# Nanobody substitutions against a bacterial helix-turn-helix protein

The target is a bacterial DNA-binding helix-turn-helix protein: MNFGNKIKSLREEKGLTQKELADMLGTSLKTISNYEVKGTRPRTMKNFEKLAEIFDVNVNYLLTDEEYFIMQARDTYGYKGAKDAQDLVESMKGLFAGGELPEEDKDVVFKAISEAYWESKLKNKKYSKKTDDNE

The starting nanobody, numbered sequentially along its chain: QVQLVESGGGLVQAGGSLRLSCTASGYGISIKRRAWYRQAPGKERELVAAILDSGFIRYADSVKGRFTISRDNTKNTVSLQMDSLKPEDTAVYYCNARIREEGETGVNQFWGQGTQVTVSS

The predicted pose of the binder on its target:
Amino acid sequence: MNFGNKIKSLREEKGLTQKELADMLGTSLKTISNYEVKGTRPRTMKNFEKLAEIFDVNVNYLLTDEEYFIMQARDTYGYKGAKDAQDLVESMKGLFAGGELPEEDKDVVFKAISEAYWESKLKNKKYSKKTDDNE
Amino acid sequence: QVQLVESGGGLVQAGGSLRLSCTASGYGISIKRRAWYRQAPGKERELVAAILDSGFIRYADSVKGRFTISRDNTKNTVSLQMDSLKPEDTAVYYCNARIREEGETGVNQFWGQGTQVTVSS
Repeated sequence: MNFGNKIKSLREEKGLTQKELADMLGTSLKTISNYEVKGTRPRTMKNFEKLAEIFDVNVNYLLTDEEYFIMQARDTYGYKGAKDAQDLVESMKGLFAGGELPEEDKDVVFKAISEAYWESKLKNKKYSKKTDDNE
Repeated sequence: QVQLVESGGGLVQAGGSLRLSCTASGYGISIKRRAWYRQAPGKERELVAAILDSGFIRYADSVKGRFTISRDNTKNTVSLQMDSLKPEDTAVYYCNARIREEGETGVNQFWGQGTQVTVSS
């Protein structure tokens, strides 16, 4: 089920209008309509977390594997970890831009890069005792 | 067949407290959203507070810190504790619920008849 259909289904199960959901999320009616019709995704992890709270679902139900990876990096290493993970995901998108890969091949590549990221952060953790938790 | 019955309204001095209660009648119902709305004379009806079946709560800015919404799922009851009441809180208060009834395909909206709250200075 794509993101837009997920949001619509969850909202309708709660008996909420798009305007009511927008008010609860602290955003505009147009933003909710874009989520549901165009599949536009929230721009912040806070908005994903708030949607998950409103709908009483695990936030992972709303996230792509890439978004989940960025969330894990934030939770483990703070803002800098999230930024590094986001930069890595953006570089991966560049690698895929020249061709059409099956989803299973993209998943394999994403897993390999994720593992390299975690291994790299473990090595660098030995040299840094501070995590940037504020930003 | 589903009916909402409000209680607890009345007259109170400014700074006082009231507790509103609303009970949904019916068996085999799943209450998705419970809310309190109010309408003062000459004004549009406005949301005061809502609670979803998830437990997520929304308050109007004008009542934050003074009003507390709560629910009792075993009795299908929603309550609104109103503290530090002001004359501008004077209104008819309406209970609202959005309910999926057993065997129904959708979620339907139900309203109580309203209960008067009057806050004197």

All structures and binding effects here are computed, and none of these nanobodies has been made or tested.

1. The first variant is R33K/R98K. In the nanobody's CDR1, Arg33 only grazes target Lys14, Leu16, Glu20 and Met24. In CDR3, Arg98 hydrogen-bonds to the backbone of target Gly15 and forms a salt bridge with Glu20. Predicted binding is reduced, so the starting sequence remains the working design. The variant has no reliable placement on the target. Lysine keeps the charge but may be less able than arginine's branched tip to hold two partners at position 98, although either substitution could be responsible.

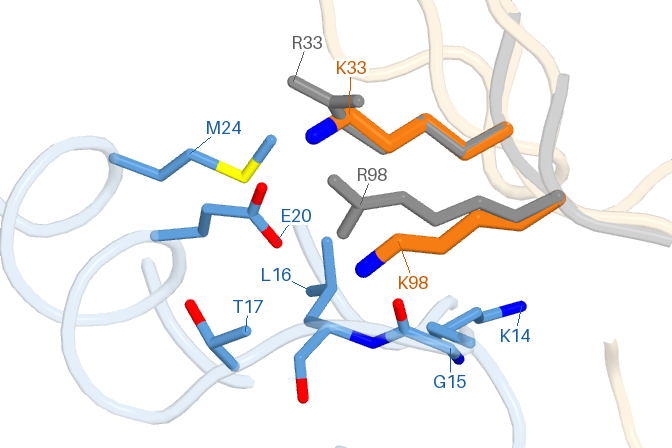
R33K/R98K overlaid on the earlier pose near target Lys14, Gly15, Leu16 and Glu20, with old side chains gray, new ones orange and target residues blue. These views use one predicted model apiece and draw its polar contacts as dashes; some don't hold up in repeat predictions, and the text doesn't count them.

2. Next comes R58N/G106E. Arg58, in CDR2, forms a salt bridge with target Asp23, while Gly106, in CDR3, has no lasting contact. The modelled interface improves, and this variant becomes the working design. Asn58 rests against target Met24, and Glu106 finds no steady partner. A compact, neutral side chain beside Met24 may be worth more than an exposed salt bridge, but an indirect contribution from Glu106 cannot be excluded.

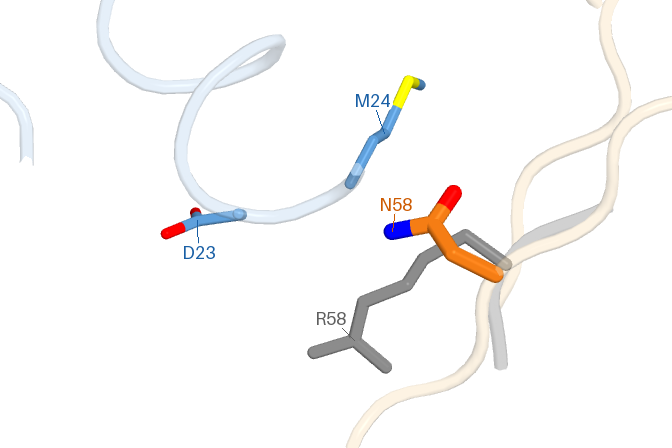
Nanobody R58N beside target Asp23 and Met24.

3. S54R changes a CDR2 serine that hydrogen-bonds to the backbone of target Ile54 and lies against Asp56. This variant is predicted to bind much more weakly and is set aside. No dependable binding arrangement emerges. Arginine might seem a natural partner for an aspartate, but it is probably too long to reproduce the close approach that serine's hydroxyl can make to the target backbone.

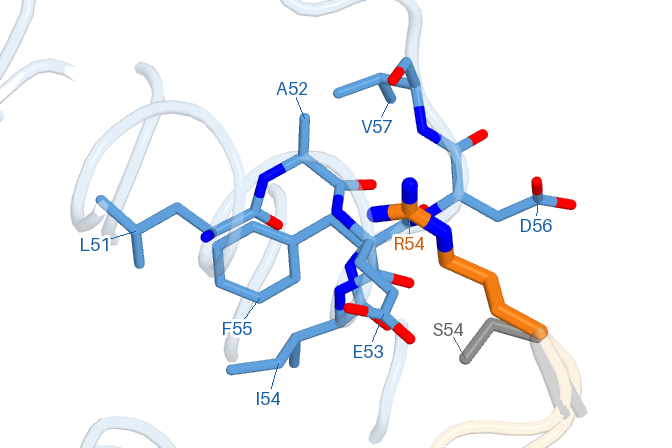
S54R overlaid on the earlier pose, near target Ile54, Phe55 and Asp56.

4. K32L/N58E alters two side chains that lean on the target: CDR1 Lys32 on Lys14, and CDR2 Asn58 on Met24. The pair is computed to be strongly unfavorable, leaving the working design as it is. The variant's position on the target is uncertain. Leucine removes a positive charge near target Glu13, which Lys32 paired with in the starting design, and glutamate adds a negative charge near target Asp23. Either could be costly.

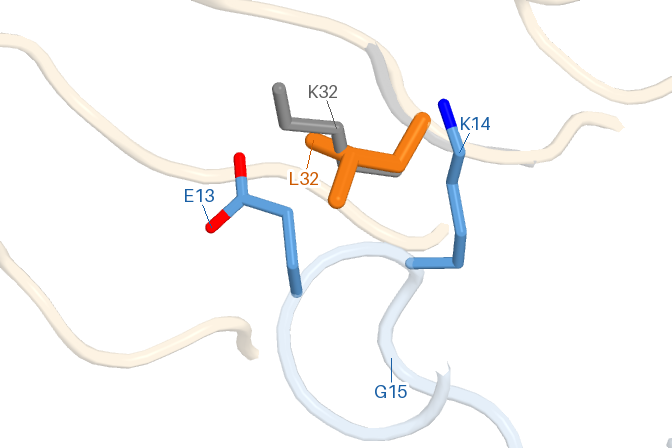
K32L overlaid on the earlier pose, with target Glu13, Lys14 and Gly15.

5. In L52I/R100Y, the first substitution affects a CDR2 leucine nestled against target Leu16 and Met24. The second replaces a CDR3 arginine that formed a salt bridge with target Glu13 at the start but now only brushes it. The modelled interface deteriorates sharply, and neither change is kept. With no trustworthy complex to inspect, the loss could reflect a reshaped hydrophobic contact, the removal of a charge near Glu13, or both.

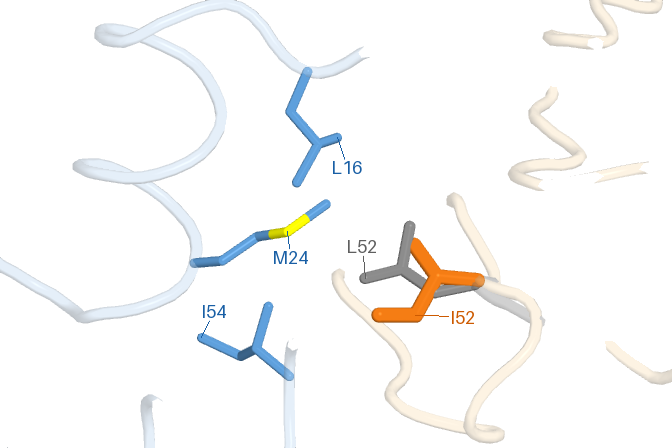
L52I overlaid on the earlier pose, facing target Leu16, Met24 and Ile54.

6. D53N replaces the carboxylate of CDR2 Asp53, which sits against target Lys14 and forms a salt bridge with it, with an amide. The variant is expected to be a far weaker binder, so Asp53 stays. The prediction no longer settles on a clear binding mode. Because asparagine is almost the same size and shape as aspartate, the likeliest cause is the missing negative charge opposite the lysine.

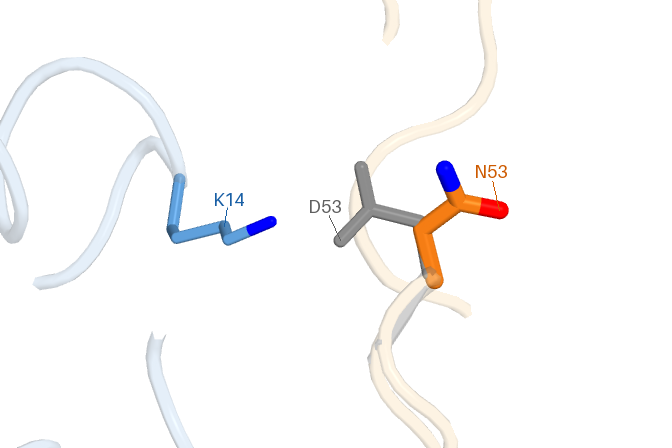
D53N overlaid on the earlier pose, opposite target Lys14.

7. K32H/F56Y pairs a change at Lys32, which contacts target Lys14, with one at CDR2 Phe56, whose ring lies among target Met24, Lys50, Glu53 and Ile54. Predicted binding is greatly reduced, and the variant is dropped. Its docking is too uncertain to assign contacts. Tyrosine's hydroxyl may be hard to accommodate where the ring sits, while histidine lacks lysine's reach and is mostly uncharged at neutral pH. Their effects cannot be separated here.

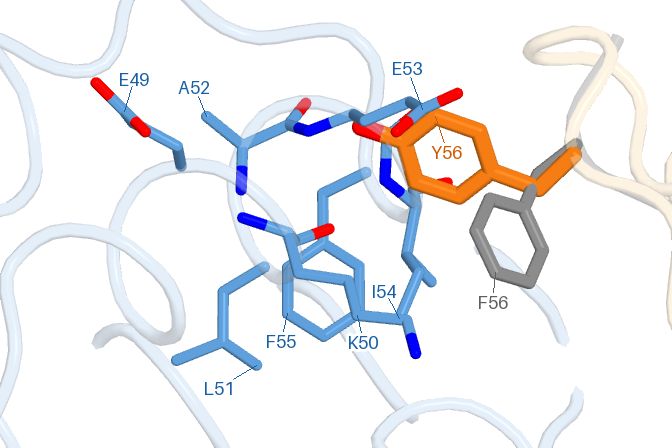
F56Y overlaid on the earlier pose, among target Lys50, Glu53 and Ile54.

8. R33Y/V107S puts an aromatic ring in place of Arg33, with its glancing contacts to target Lys14, Leu16, Glu20 and Met24. It also replaces CDR3 Val107, which rests on target Gly15. This combination is computed to be highly unfavorable and is not carried forward. No well-defined complex forms in the model. A rigid tyrosine may crowd the interface, or serine may give up useful nonpolar cover over the glycine.

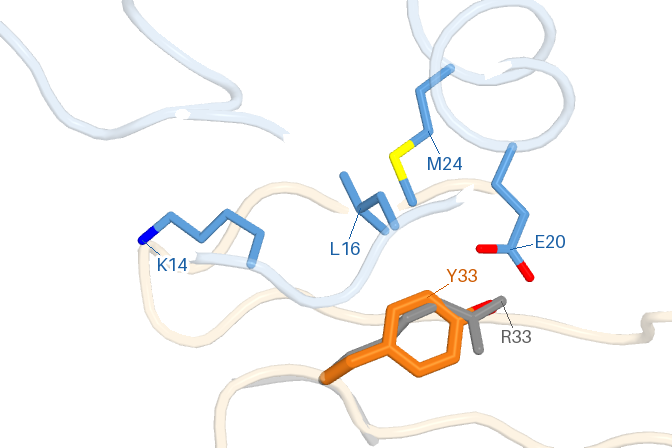
R33Y overlaid on the earlier pose, near target Lys14, Leu16, Glu20 and Met24.

9. R100K exchanges one positive side chain for another at a CDR3 position that only skims target Glu13. The variant is predicted to bind far more weakly, and the working design keeps Arg100. The nanobody cannot be placed with any certainty. So faint a contact does not explain so large a loss. Arginine may help shape the CDR3 loop, but that is a guess.

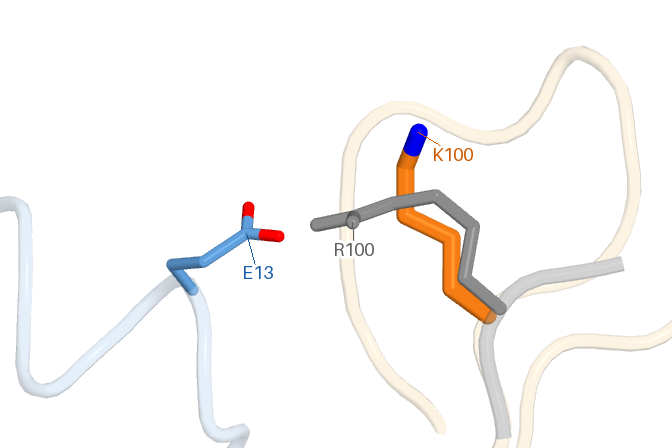
R100K overlaid on the earlier pose, beside target Glu13.

10. S54F returns to the CDR2 serine that touches target Asp56 and hydrogen-bonds to the Ile54 backbone, this time introducing a nonpolar ring. The modelled interface deteriorates severely, so the serine is retained. The variant lacks a credible bound orientation. Phenylalanine has no side-chain hydrogen-bond donor and, like arginine, is much larger than serine, which suggests that this site needs something small and polar.

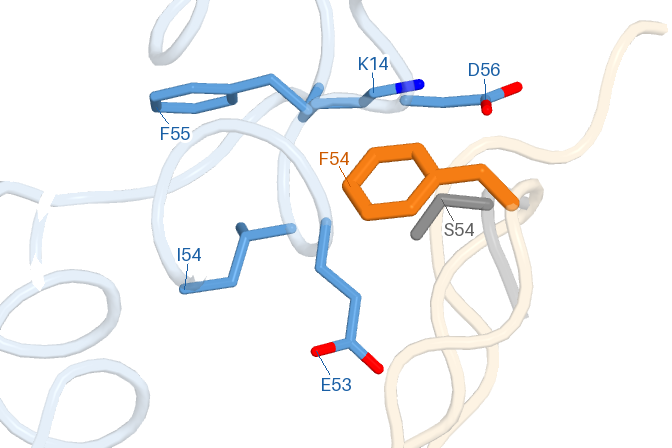
S54F overlaid on the earlier pose, near target Glu53, Ile54, Phe55 and Asp56.

11. D53W/N58I makes two CDR2 positions more hydrophobic. Asp53 supplies the salt bridge to target Lys14, and Asn58 touches target Met24. The result is expected to be a much weaker binder and is discarded. Where it would sit on the target is unresolved. Losing the charge at position 53 could be enough, as D53N suggests, and tryptophan adds considerable bulk too. This says little about whether isoleucine alone would suit position 58.

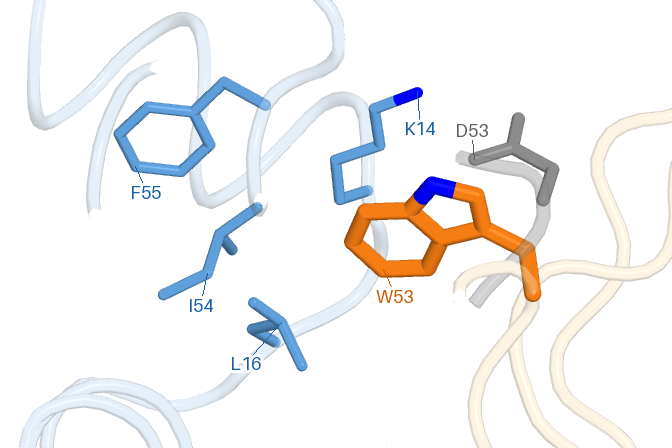
Nanobody D53W with target Lys14, Leu16, Ile54 and Phe55.

12. F56S removes the CDR2 ring that spans target Met24, Lys50, Glu53 and Ile54. Predicted binding is drastically reduced, and Phe56 stays in the working design. The model offers no convincing fit for this variant. Serine is probably too small and polar to cover a patch made of methionine, isoleucine and, presumably, the hydrocarbon stems of the two charged residues.

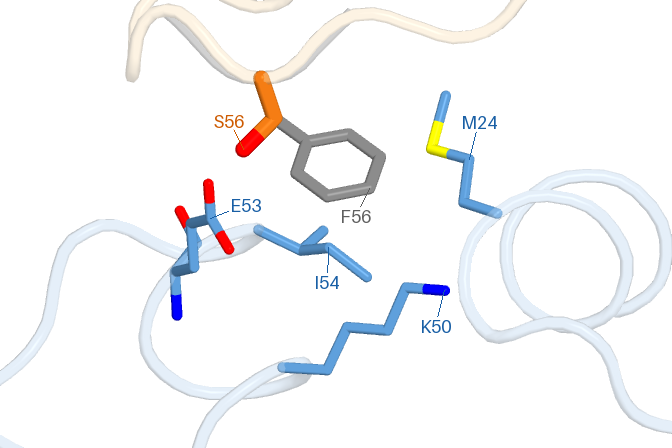
F56S overlaid on the earlier pose, facing target Met24, Lys50, Glu53 and Ile54.

13. L52I now appears alone, moving the branch point of the CDR2 side chain that meets target Leu16 and Met24. The substitution is computed to be unfavorable and is not adopted. Ile52 keeps both contacts and also reaches target Ile54, but nanobody Lys32 loses touch with target Lys14, and nanobody Val107 with target Gly15. Branching closer to the backbone may shift the way the nanobody sits, so that a local gain costs contacts in the other two loops.

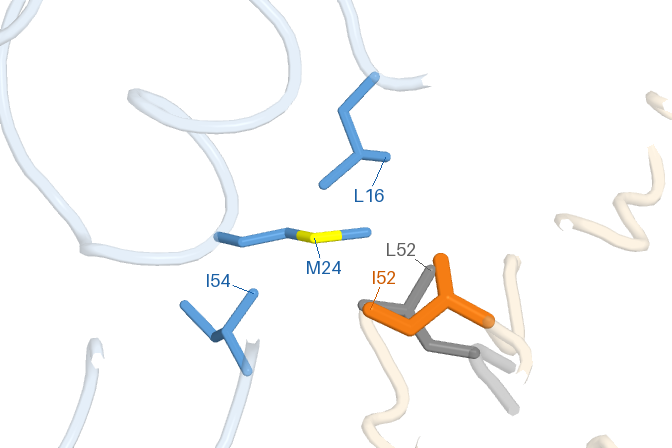
Nanobody L52I against target Leu16, Met24 and Ile54.

14. K32R/S54L lengthens the CDR1 side chain lying along target Lys14 and replaces the CDR2 serine that engages the target's Ile54 backbone and Asp56. This variant is predicted to bind much more weakly, so the working design stands. Its binding geometry is poorly defined. Leucine, another larger residue without serine's hydroxyl, is the likelier cause given the single substitutions at position 54. The effect of Arg32 by itself is unknown.

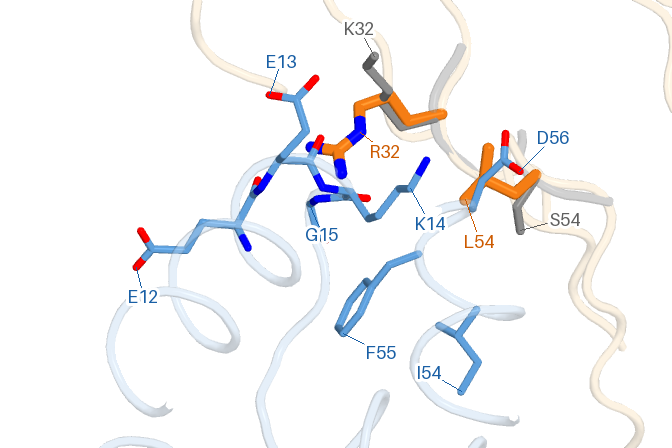
K32R/S54L overlaid on the earlier pose, with target Glu13, Lys14, Ile54 and Asp56.

15. L52P places a proline in CDR2 where leucine contacts target Leu16 and Met24. The modelled interface deteriorates badly, and Leu52 is kept. No reliable contacts can be read from the prediction. Proline has less reach, lacks a backbone NH and restricts the chain, so it may both empty the hydrophobic contact and distort the loop carrying Asp53, Ser54 and Phe56. As with isoleucine, being nonpolar does not appear to be enough.

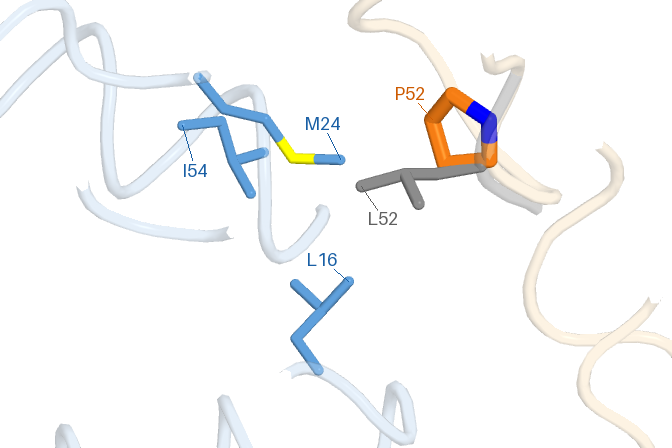
L52P overlaid on the earlier pose, near target Leu16, Met24 and Ile54.

16. R33V shortens and neutralizes the CDR1 arginine that makes only light contact with target Lys14, Leu16, Glu20 and Met24. Predicted binding is greatly improved, and the variant becomes the working design. Val33 sits snugly against target Lys14 and Leu16. Nanobody Leu52 trades its contact with target Leu16 for one with Lys14, while nanobody Asp53 stops pressing against that lysine but keeps the salt bridge. Valine probably fits this largely nonpolar spot without bringing a positive charge close to Lys14. The earlier variants with lysine or tyrosine here are consistent with a preference for a small nonpolar residue, though each carried a second substitution.

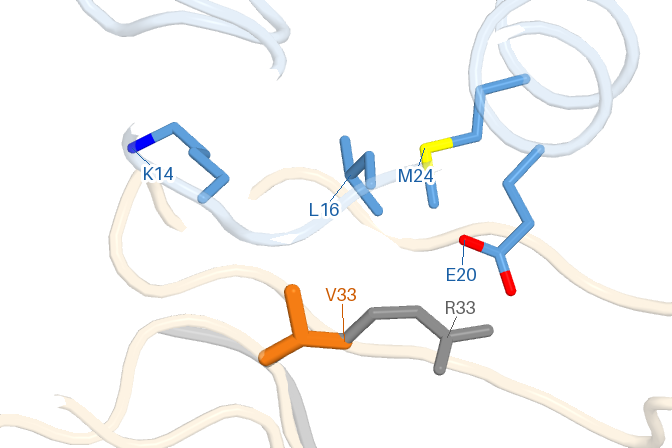
Nanobody R33V among target Lys14, Leu16, Glu20 and Met24.

The best design overall carries R33V/R58N/G106E. It is expected to be a much stronger binder than the starting nanobody, although its modelled interface is only moderately certain.

Its sequence is: QVQLVESGGGLVQAGGSLRLSCTASGYGISIKVRAWYRQAPGKERELVAAILDSGFINYADSVKGRFTISRDNTKNTVSLQMDSLKPEDTAVYYCNARIREEGETEVNQFWGQGTQVTVSS

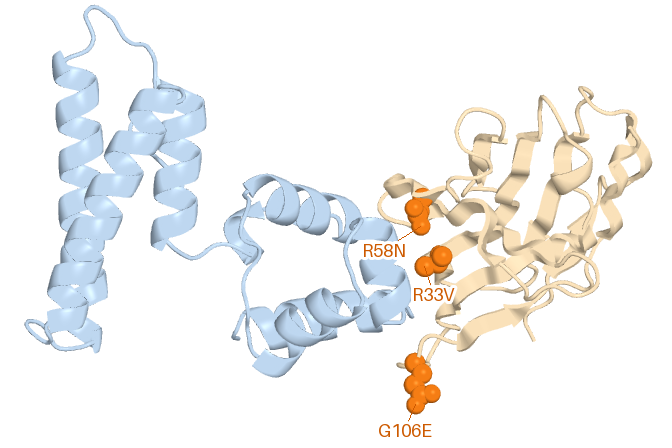
The whole final complex, with the target pale blue, the nanobody pale orange and the side chains changed by R33V/R58N/G106E shown as orange spheres.

The predictions favor a binder that covers the target's nonpolar patch of Leu16, Met24 and Ile54, along with neighboring Lys14, using closely fitted side chains. On the nanobody, that means a small hydrophobic valine at 33, leucine at 52 and a phenylalanine ring at 56. Lys32 against target Lys14, Val107 over target Gly15 and a compact, neutral Asn58 beside target Met24 extend the contact, though none of these was varied alone.

Around that patch, the models favor a few specific polar partners. Nanobody position 53 needs a negative charge for target Lys14, and position 54 a small hydrogen-bond donor for the target's Ile54 backbone. Nanobody Arg98 engages both the target's Gly15 backbone and Glu20, which also hydrogen-bonds to framework Tyr37 in the final design. The salt bridge to target Asp23 appears dispensable.

The predictions argue against bulk at nanobody position 54, loss of the charge at 53, loss of the ring at 56, isoleucine or proline at 52, and a long, positive side chain at 33. They also favor leaving Arg100 in place, even though its contacts do not show why.